Engineer: The target is the autoinducer 2-degrading protein LsrG from Alphaproteobacteria.

Target sequence: MYAVCVTFHIRPDAFDKFLRRMHQQADDSLSKEEGCHRFDVCHDGGLSSAIFLYELYEDRRAFELHSESEHFLAFDAEVSGWTLKKEVSTFENVRPGGP

Starting minibinder: SRMRFLREFFSIYREALRATTGEQKKAVGEKFAALFEANDDAFDWLDELIEAGDREAISAAVQAVQLIMGYGVPLPPESYRRMLKLYRKARRAR

In silico complex, binder last:
């Protein structure tokens, strides 16, 4: 298992549309990528104007395929103007805690 | 021609660097899209520059795609597909 943790810091005036687009991207990854096992979208509404992602992939190769997919590239290009900062952490050792 | 295309492409890129409002950024995206549609070889010419490691072309290609996509500027399906292939390559090279 390969874990990817992302924090987006988003322009406050773009938070709602970013969140809607983020939900679509999570759904696309889960439906279109055999190697995407989990894609959680975490936030406190617009209060912090931030979104945290917990993504779980079969392996590093599955994440590489995700990052080069057409649906991800479209998402990445679309949200770039709304993003103030993007922070990414990756983990090669994961003990899954749930079903 | 290739030279005329590249002059215009980089002129639009310089306009993008000065754009500060959403209206200005959308207008720049529309100019990029129109330039791509007017030049059948646009993506091939940009691909050559990116493959050669031209840093300004890499930055400009990323910006052009982001302005088109981020402001919902329409493109025909074939152009859209070629544009995403260019974006993938430019992102890798950045």
């Amino acid at each position: 298992m390969y874990a990817v943790c992302v924090t987006f810091h988003i322009r406050p005036d773009a938070f709602d549309k970013f969140l809607r687009r983020m939900h679509q991207q999570a759904d696309d990854s889960l439906s279109k990528e055999e190697g995407c096992h989990r894609f959680d979208v975490c936030h406190d509404g617009g209060l912090s104007s931030a979104i945290f992602l917990y993504e779980l992939y079969e392996d590093r190769r599955a994440f590489e395929l995700h990052s080069e997919s057409e649906h991800f590239l479209a998402f990445d290009a679309e949200v770039s103007g709304w993003t103030l900062k993007k922070e990414v952490s990756t983990f090669e050792n994961v003990r899954p805690g749930g079903p | 021609s290739r030279m005329r295309f590249l002059r215009e492409f980089f002129s639009i890129y310089r306009e993008a660097l000065r754009a500060t409002t959403g209206e200005q950024k959308k207008a720049v995206g529309e100019k990029f899209a129109a330039l791509f549609e007017a030049n059948d070889d646009a993506f091939d010419w940009l691909d050559e520059l990116i493959e050669a490691g031209d840093r300004e072309a890499i930055s400009a290609a990323v910006q052009a795609v982001q302005l088109i996509m981020g402001y919902g500027v329409p493109l025909p399906p074939e152009s859209y597909r070629r544009m995403l292939k260019l974006y993938r390559k430019a992102r890798r090279a950045r």

Analyst: Every structure and outcome here is predicted, and none is measured.

Engineer: How does changing the binder's glycine 70 to methionine affect recognition of the target?

Analyst: Predicted recognition suffers badly. Gly70, in helix 4, lightly brushes the target's Ala77, Glu78 and Trp82, and with methionine no reliable complex emerges. There is probably too little room for a long side chain, so glycine stays.

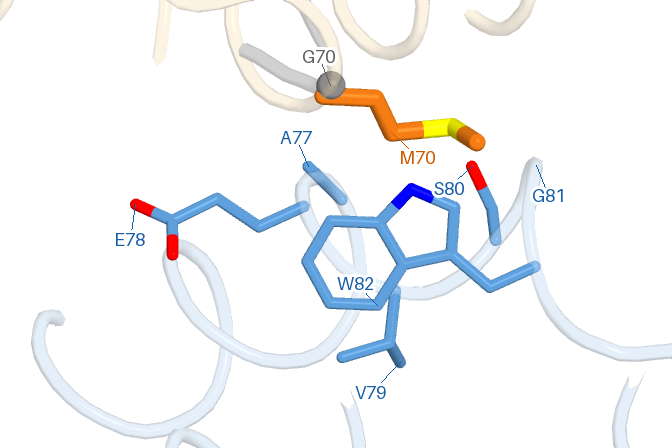
Glycine 70 to methionine, overlaid on the earlier pose, with the old residue gray, the new one orange and target residues, including Ala77, Glu78 and Trp82, blue. These views use one predicted model apiece and draw its polar contacts as dashes; the text counts only contacts that most of the models share.

Engineer: Compared with the parent sequence, our best so far, does tyrosine 87 to glutamate with arginine 91 to glutamine improve binding?

Analyst: No, predicted binding declines sharply. In helix 5, Tyr87 rests against the target's Leu73 and Ala77 and hydrogen-bonds to its Asp76, which also forms a salt bridge with the binder's Arg91. The variant cannot be placed with confidence. Adding negative charge near Asp76 while removing its positive partner is a plausible cause.

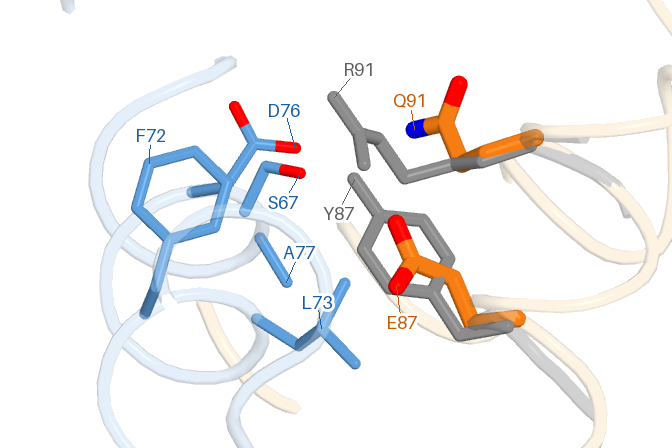
Tyrosine 87 to glutamate and arginine 91 to glutamine, overlaid on the parent pose near target Leu73, Asp76 and Ala77.

Engineer: What's the binding outcome of glycine 22 to aspartate?

Analyst: A predicted improvement. Gly22, in helix 2, has no lasting target contact, whereas aspartate forms a salt bridge with Arg11 in a target loop. That attraction seems to outweigh the like charge of the target's nearby Asp13. Asp22 joins the parent sequence.

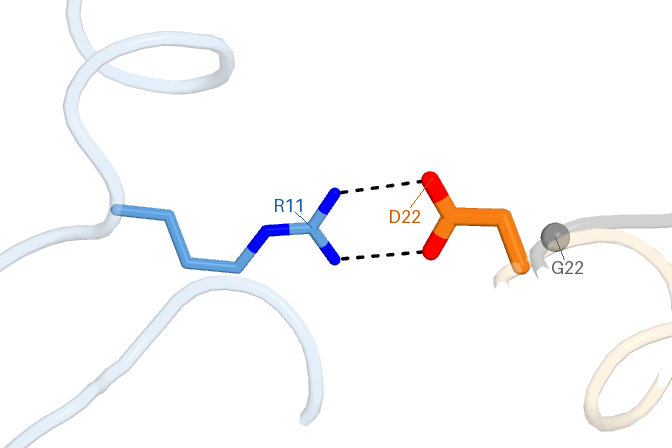
Glycine 22 to aspartate, with target Arg11.

Engineer: Is methionine 69 to tryptophan with tyrosine 87 to asparagine tolerated without loss of affinity?

Analyst: No, much of the predicted affinity is lost. Met69, in helix 4, lies against the target's Ala74, Ala77 and Glu78. This step adds bulk there and removes the binder's Tyr87 ring, leaving no dependable pose. Either change could be responsible.

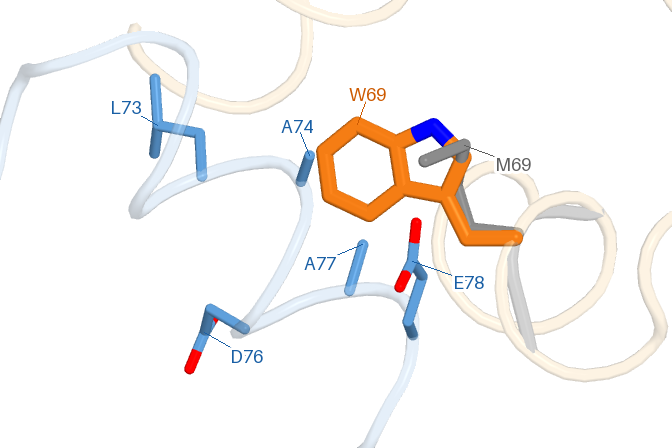
Methionine 69 to tryptophan, overlaid on the parent pose near target Ala74, Ala77 and Glu78.

Engineer: Does arginine 92 to asparagine make it bind better?

Analyst: No, predicted binding stays about the same. Arg92, in helix 5, forms a salt bridge with the target's Glu68, which asparagine only grazes. That bridge appears dispensable, though the parent sequence keeps arginine.

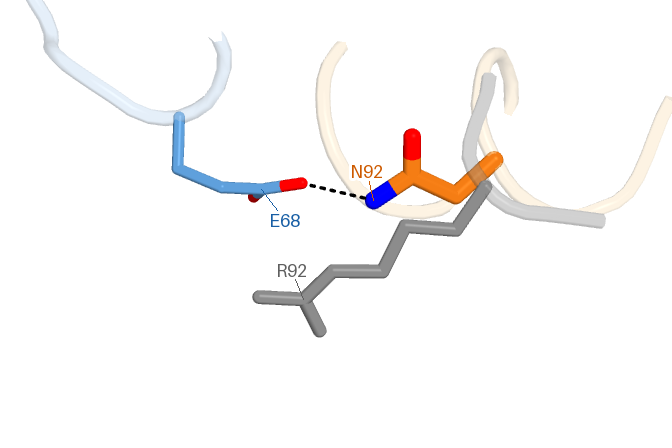
Arginine 92 to asparagine, with target Glu68.

Engineer: Would valine 65 to methionine with arginine 92 to histidine help or hurt?

Analyst: It is predicted to hurt a great deal. Val65, in helix 4, just reaches the target's Ala77, while methionine makes no steady contact. His92 gives up the salt bridge to the target's Glu68, and the binder's Arg88 takes it over, losing its hydrogen bond to that residue's backbone. Since losing the Arg92 bridge is harmless in the previous step, methionine is a suspect, but these contacts don't explain so large a drop.

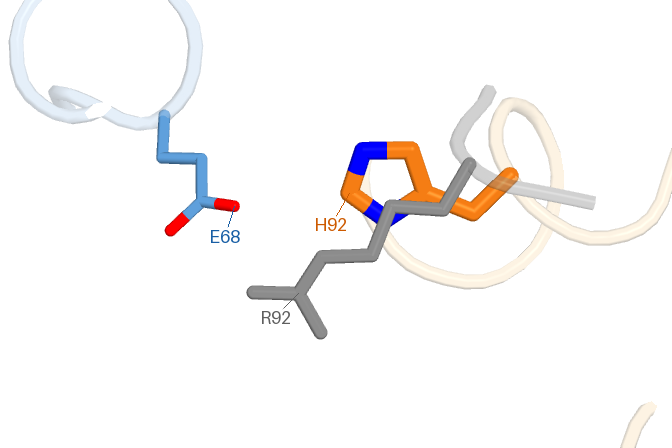
Arginine 92 to histidine, with target Glu68.

Engineer: What does leucine 84 to isoleucine with tyrosine 87 to arginine do to recognition?

Analyst: Modelled recognition suffers severely. Leu84, in helix 5, sits against the target's Leu73 and Ala74, beside the patch Tyr87 covers. The variant has no trustworthy pose. Altered branching and a new charge might each disturb this nonpolar packing.

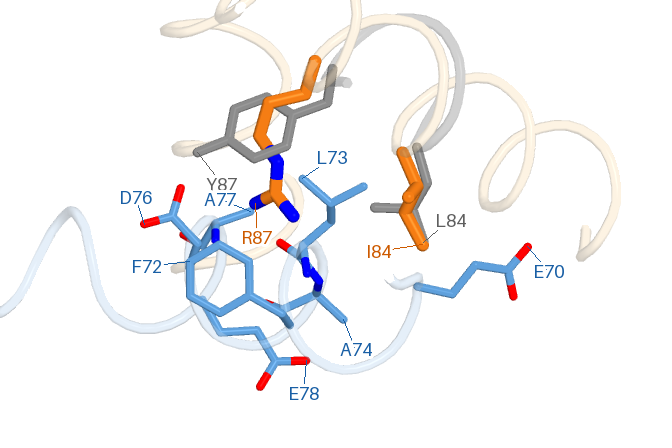
Leucine 84 to isoleucine and tyrosine 87 to arginine, overlaid on the parent pose near target Leu73, Ala74, Asp76 and Ala77.

Engineer: Does tyrosine 87 to phenylalanine improve on the parent sequence?

Analyst: No, computed binding declines steeply, and the complex becomes uncertain. Phenylalanine keeps the ring but lacks the hydroxyl that bonds to the target's Asp76, which suggests that this hydrogen bond is central to the interface.

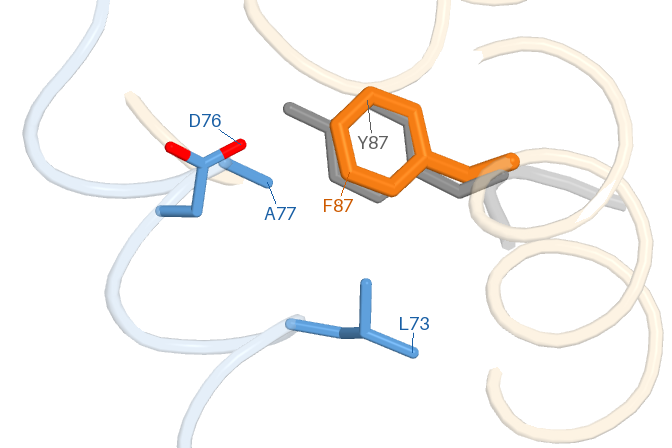
Tyrosine 87 to phenylalanine, overlaid on the parent pose near target Leu73, Asp76 and Ala77.

Engineer: What's the outcome of tyrosine 87 to lysine?

Analyst: A large reduction in predicted binding, with no convincing pose. Lysine could in principle pair with the target's Asp76, but its flexible chain is probably a poor replacement for a flat ring over Leu73 and Ala77.

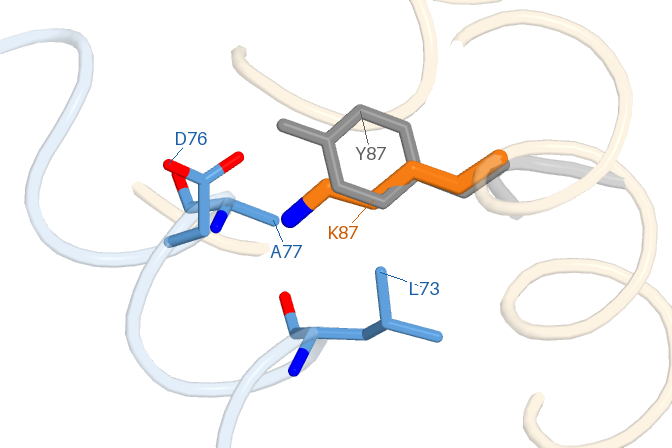
Tyrosine 87 to lysine, overlaid on the parent pose near target Leu73, Asp76 and Ala77.

Engineer: Is leucine 84 to tryptophan tolerated?

Analyst: No, expected affinity falls a long way. Leucine fits against the target's Leu73 and Ala74, whereas the tryptophan variant cannot be reliably positioned. The double ring may be too large to fit between the helices.

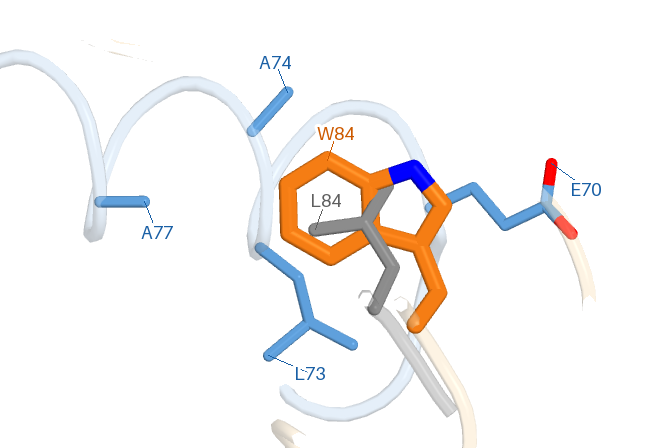
Leucine 84 to tryptophan, with target Glu70, Leu73, Ala74 and Ala77.

Engineer: Does glutamine 66 to tyrosine make it bind better?

Analyst: No, it is predicted to bind far worse. Gln66, in helix 4, leans on the target's Ser80. With tyrosine the arrangement is unresolved, perhaps because a rigid ring cannot adapt as slender glutamine does.

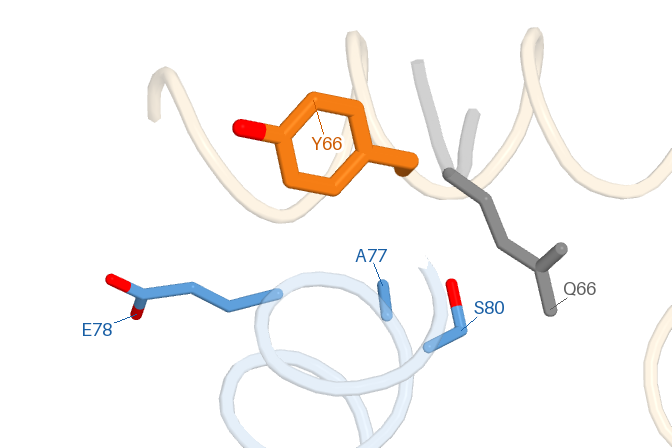
Glutamine 66 to tyrosine, with target Ala77, Glu78 and Ser80.

Engineer: Would arginine 94 to glutamine help or hurt?

Analyst: It helps, according to the prediction. This is the binder's terminal residue, in a loop, and neither side chain holds a contact with the target, so the contacts leave the gain unexplained. Gln94 enters the parent sequence alongside Asp22.

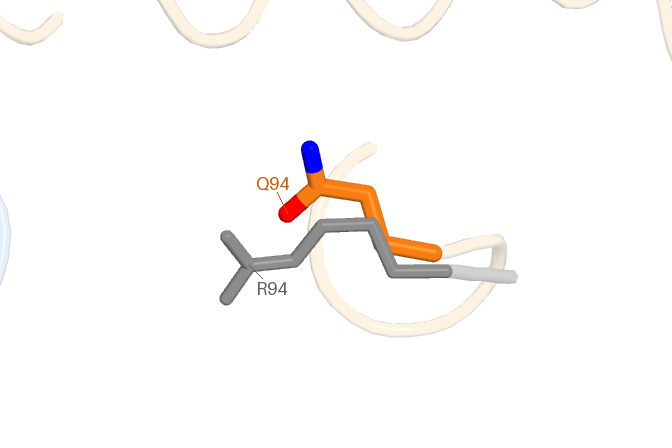
Arginine 94 to glutamine, with no target residue near enough to draw.

Engineer: How does tyrosine 87 to tryptophan affect recognition?

Analyst: Predicted recognition suffers greatly. Tyrosine covers the target's Leu73, Asp76 and Ala77 while hydrogen-bonding to Asp76, and tryptophan yields no credible complex. It is also aromatic and can donate a hydrogen bond, so the size of the ring and the placement of the donor probably matter.

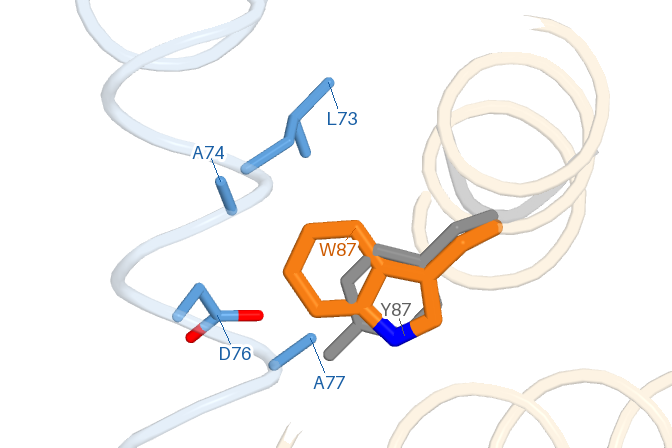
Tyrosine 87 to tryptophan, overlaid on the parent pose near target Leu73, Asp76 and Ala77.

Engineer: Against the parent sequence, does arginine 91 to valine improve binding?

Analyst: No, modelled binding declines. The salt bridge to the target's Asp76 disappears, and short, uncharged valine makes no lasting contact in its place. The binder's Arg88 also loses its hydrogen bond to the target's Glu68 backbone. Asp76 seems to prefer a positive partner in addition to the tyrosine.

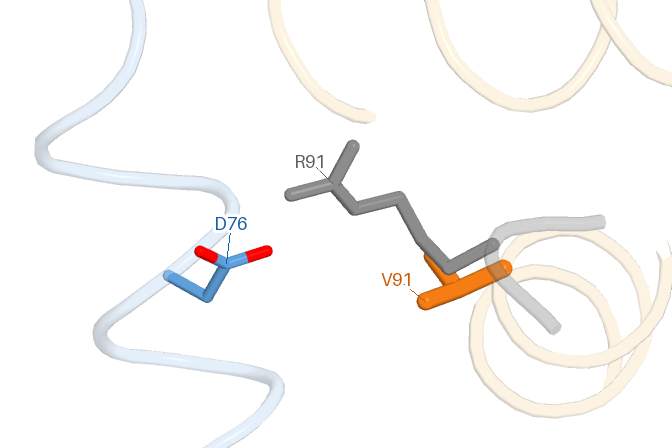
Arginine 91 to valine, with target Asp76.

Engineer: What's the binding outcome of arginine 88 to alanine?

Analyst: No meaningful shift is predicted. Arg88, in helix 5, touches the target's Leu73 and hydrogen-bonds to its Glu68 backbone. Alanine keeps only the Leu73 contact, implying that the hydrogen bond adds little. The parent sequence is unchanged.

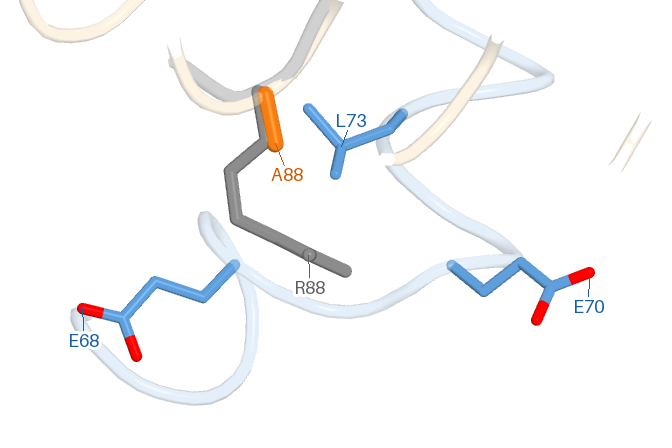
Arginine 88 to alanine, with target Glu68, Glu70 and Leu73.

Engineer: Is methionine 69 to tryptophan tolerated on its own?

Analyst: No, predicted affinity drops. Tryptophan still meets the target's Ala74 and Ala77 but loses Glu78. Elsewhere, binder Tyr80 gains a hydrogen bond to target Glu70, while binder Leu84 comes away from target Ala74. The bulkier ring appears to shift the packing unfavorably.

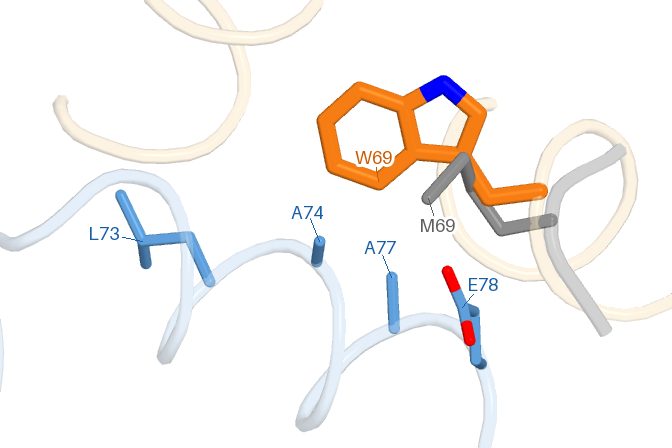
Methionine 69 to tryptophan, with target Leu73, Ala74, Ala77 and Glu78.

Engineer: Does aspartate 47 to glutamate with arginine 88 to leucine make it bind better?

Analyst: Yes, predicted binding goes up. Leu88 gives up the backbone hydrogen bond and nestles against the target's Glu68 and Leu73. Position 47, in helix 3, has no steady target contact before or after. Meanwhile, the binder's Asp22 loses both its salt bridge to target Arg11 and its closeness to target Asp13. Leucine's nonpolar packing is a plausible contributor, but this step doesn't isolate it. Both substitutions are carried forward.

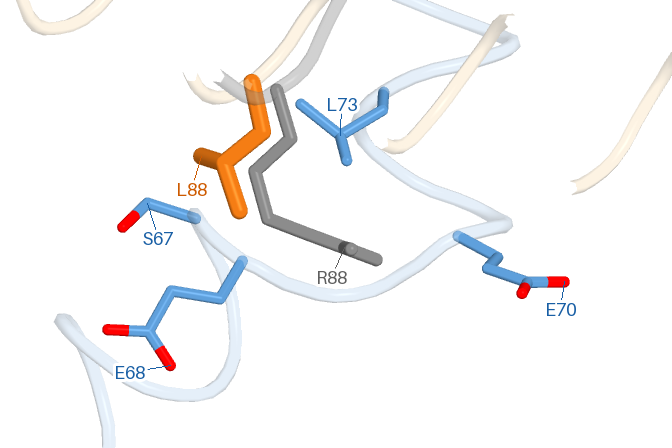
Arginine 88 to leucine, with target Ser67, Glu68, Glu70 and Leu73.

Engineer: Would methionine 69 to tryptophan with tyrosine 87 to methionine help or hurt?

Analyst: It hurts heavily in the prediction, leaving no well-defined complex. Trp69 is already unfavorable alone, and Met87 offers neither a ring for the target's Leu73 and Ala77 nor a hydroxyl for its Asp76. Both may contribute.

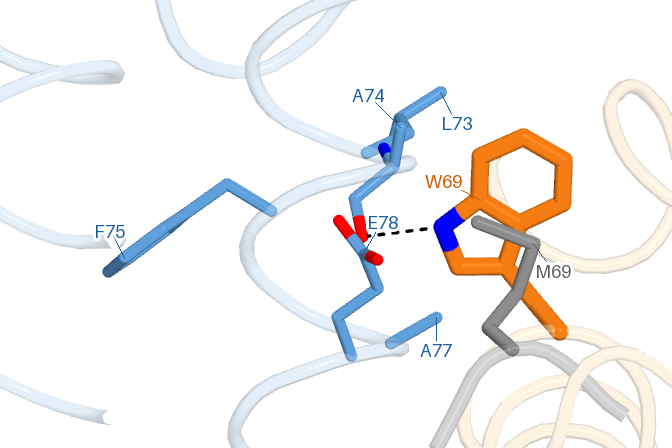
Methionine 69 to tryptophan, with target Ala74, Phe75, Ala77 and Glu78.

Engineer: What does aspartate 22 to valine do to recognition?

Analyst: Computed recognition suffers, so aspartate stays. In this parent sequence Asp22 only skims the target's Arg11, and valine has no stable contact. A loose charge attraction may still count, though so faint a contact is weak evidence.

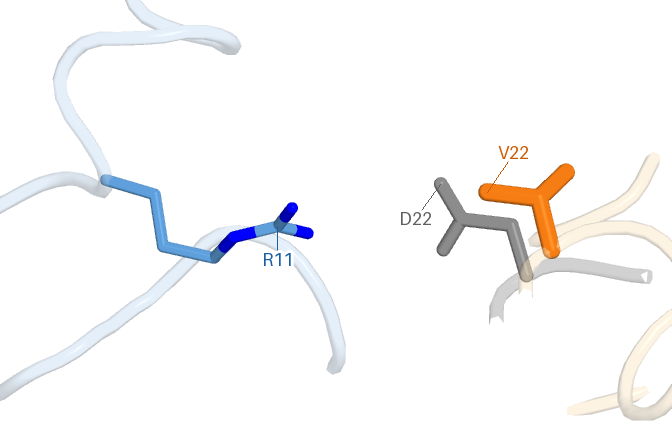
Aspartate 22 to valine, with target Arg11.

Engineer: Which design ranks best overall?

Analyst: The one combining glycine 22 to aspartate, aspartate 47 to glutamate, arginine 88 to leucine and arginine 94 to glutamine. It is predicted to bind far better than the start, and its interface is modelled with confidence.

Final sequence: SRMRFLREFFSIYREALRATTDEQKKAVGEKFAALFEANDDAFDWLEELIEAGDREAISAAVQAVQLIMGYGVPLPPESYRRMLKLYLKARRAQ

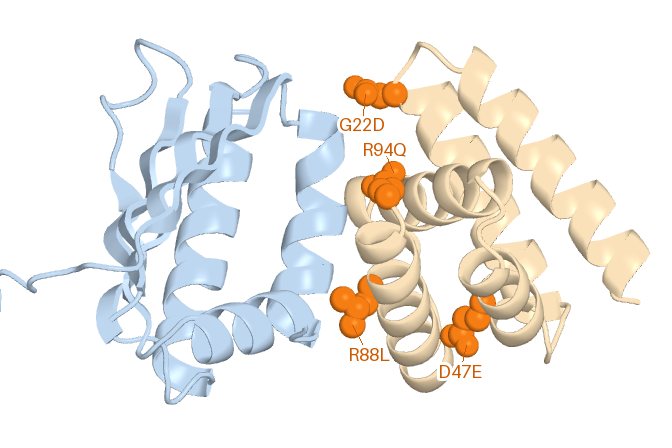
The whole final complex, with the target pale blue, the binder pale orange and the side chains that differ from the start as orange spheres.

Engineer: What does this target want from a binder?

Analyst: The predictions favor binder helices 4 and 5 fitted closely against the target's helical surface from Glu68 to Ser80. Tyr87 looks the most demanding position, with its ring on the target's Leu73 and Ala77 and its hydroxyl on Asp76. Every variant replacing it fares far worse. Beside it, a long, positive Arg91 is favored as a second partner for Asp76.

Around them, the predictions favor medium-sized side chains. The binder's Met69 covers target Ala74, Ala77 and Glu78, and its Gln66 meets Ala77 and Ser80. Its Leu84 lies on target Glu70, Leu73 and Ala74, and its Leu88 on Glu68 and Leu73. At the edge, binder Arg81 touches target Glu70, and Arg92 makes a seemingly optional salt bridge to target Glu68. Aspartate is preferred at binder position 22, possibly for its charge, and glutamine at 94 for no evident reason.

The predictions argue against bulky rings at binder positions 66, 69 and 84, a long side chain in place of Gly70, and the pairing of Met65 with His92.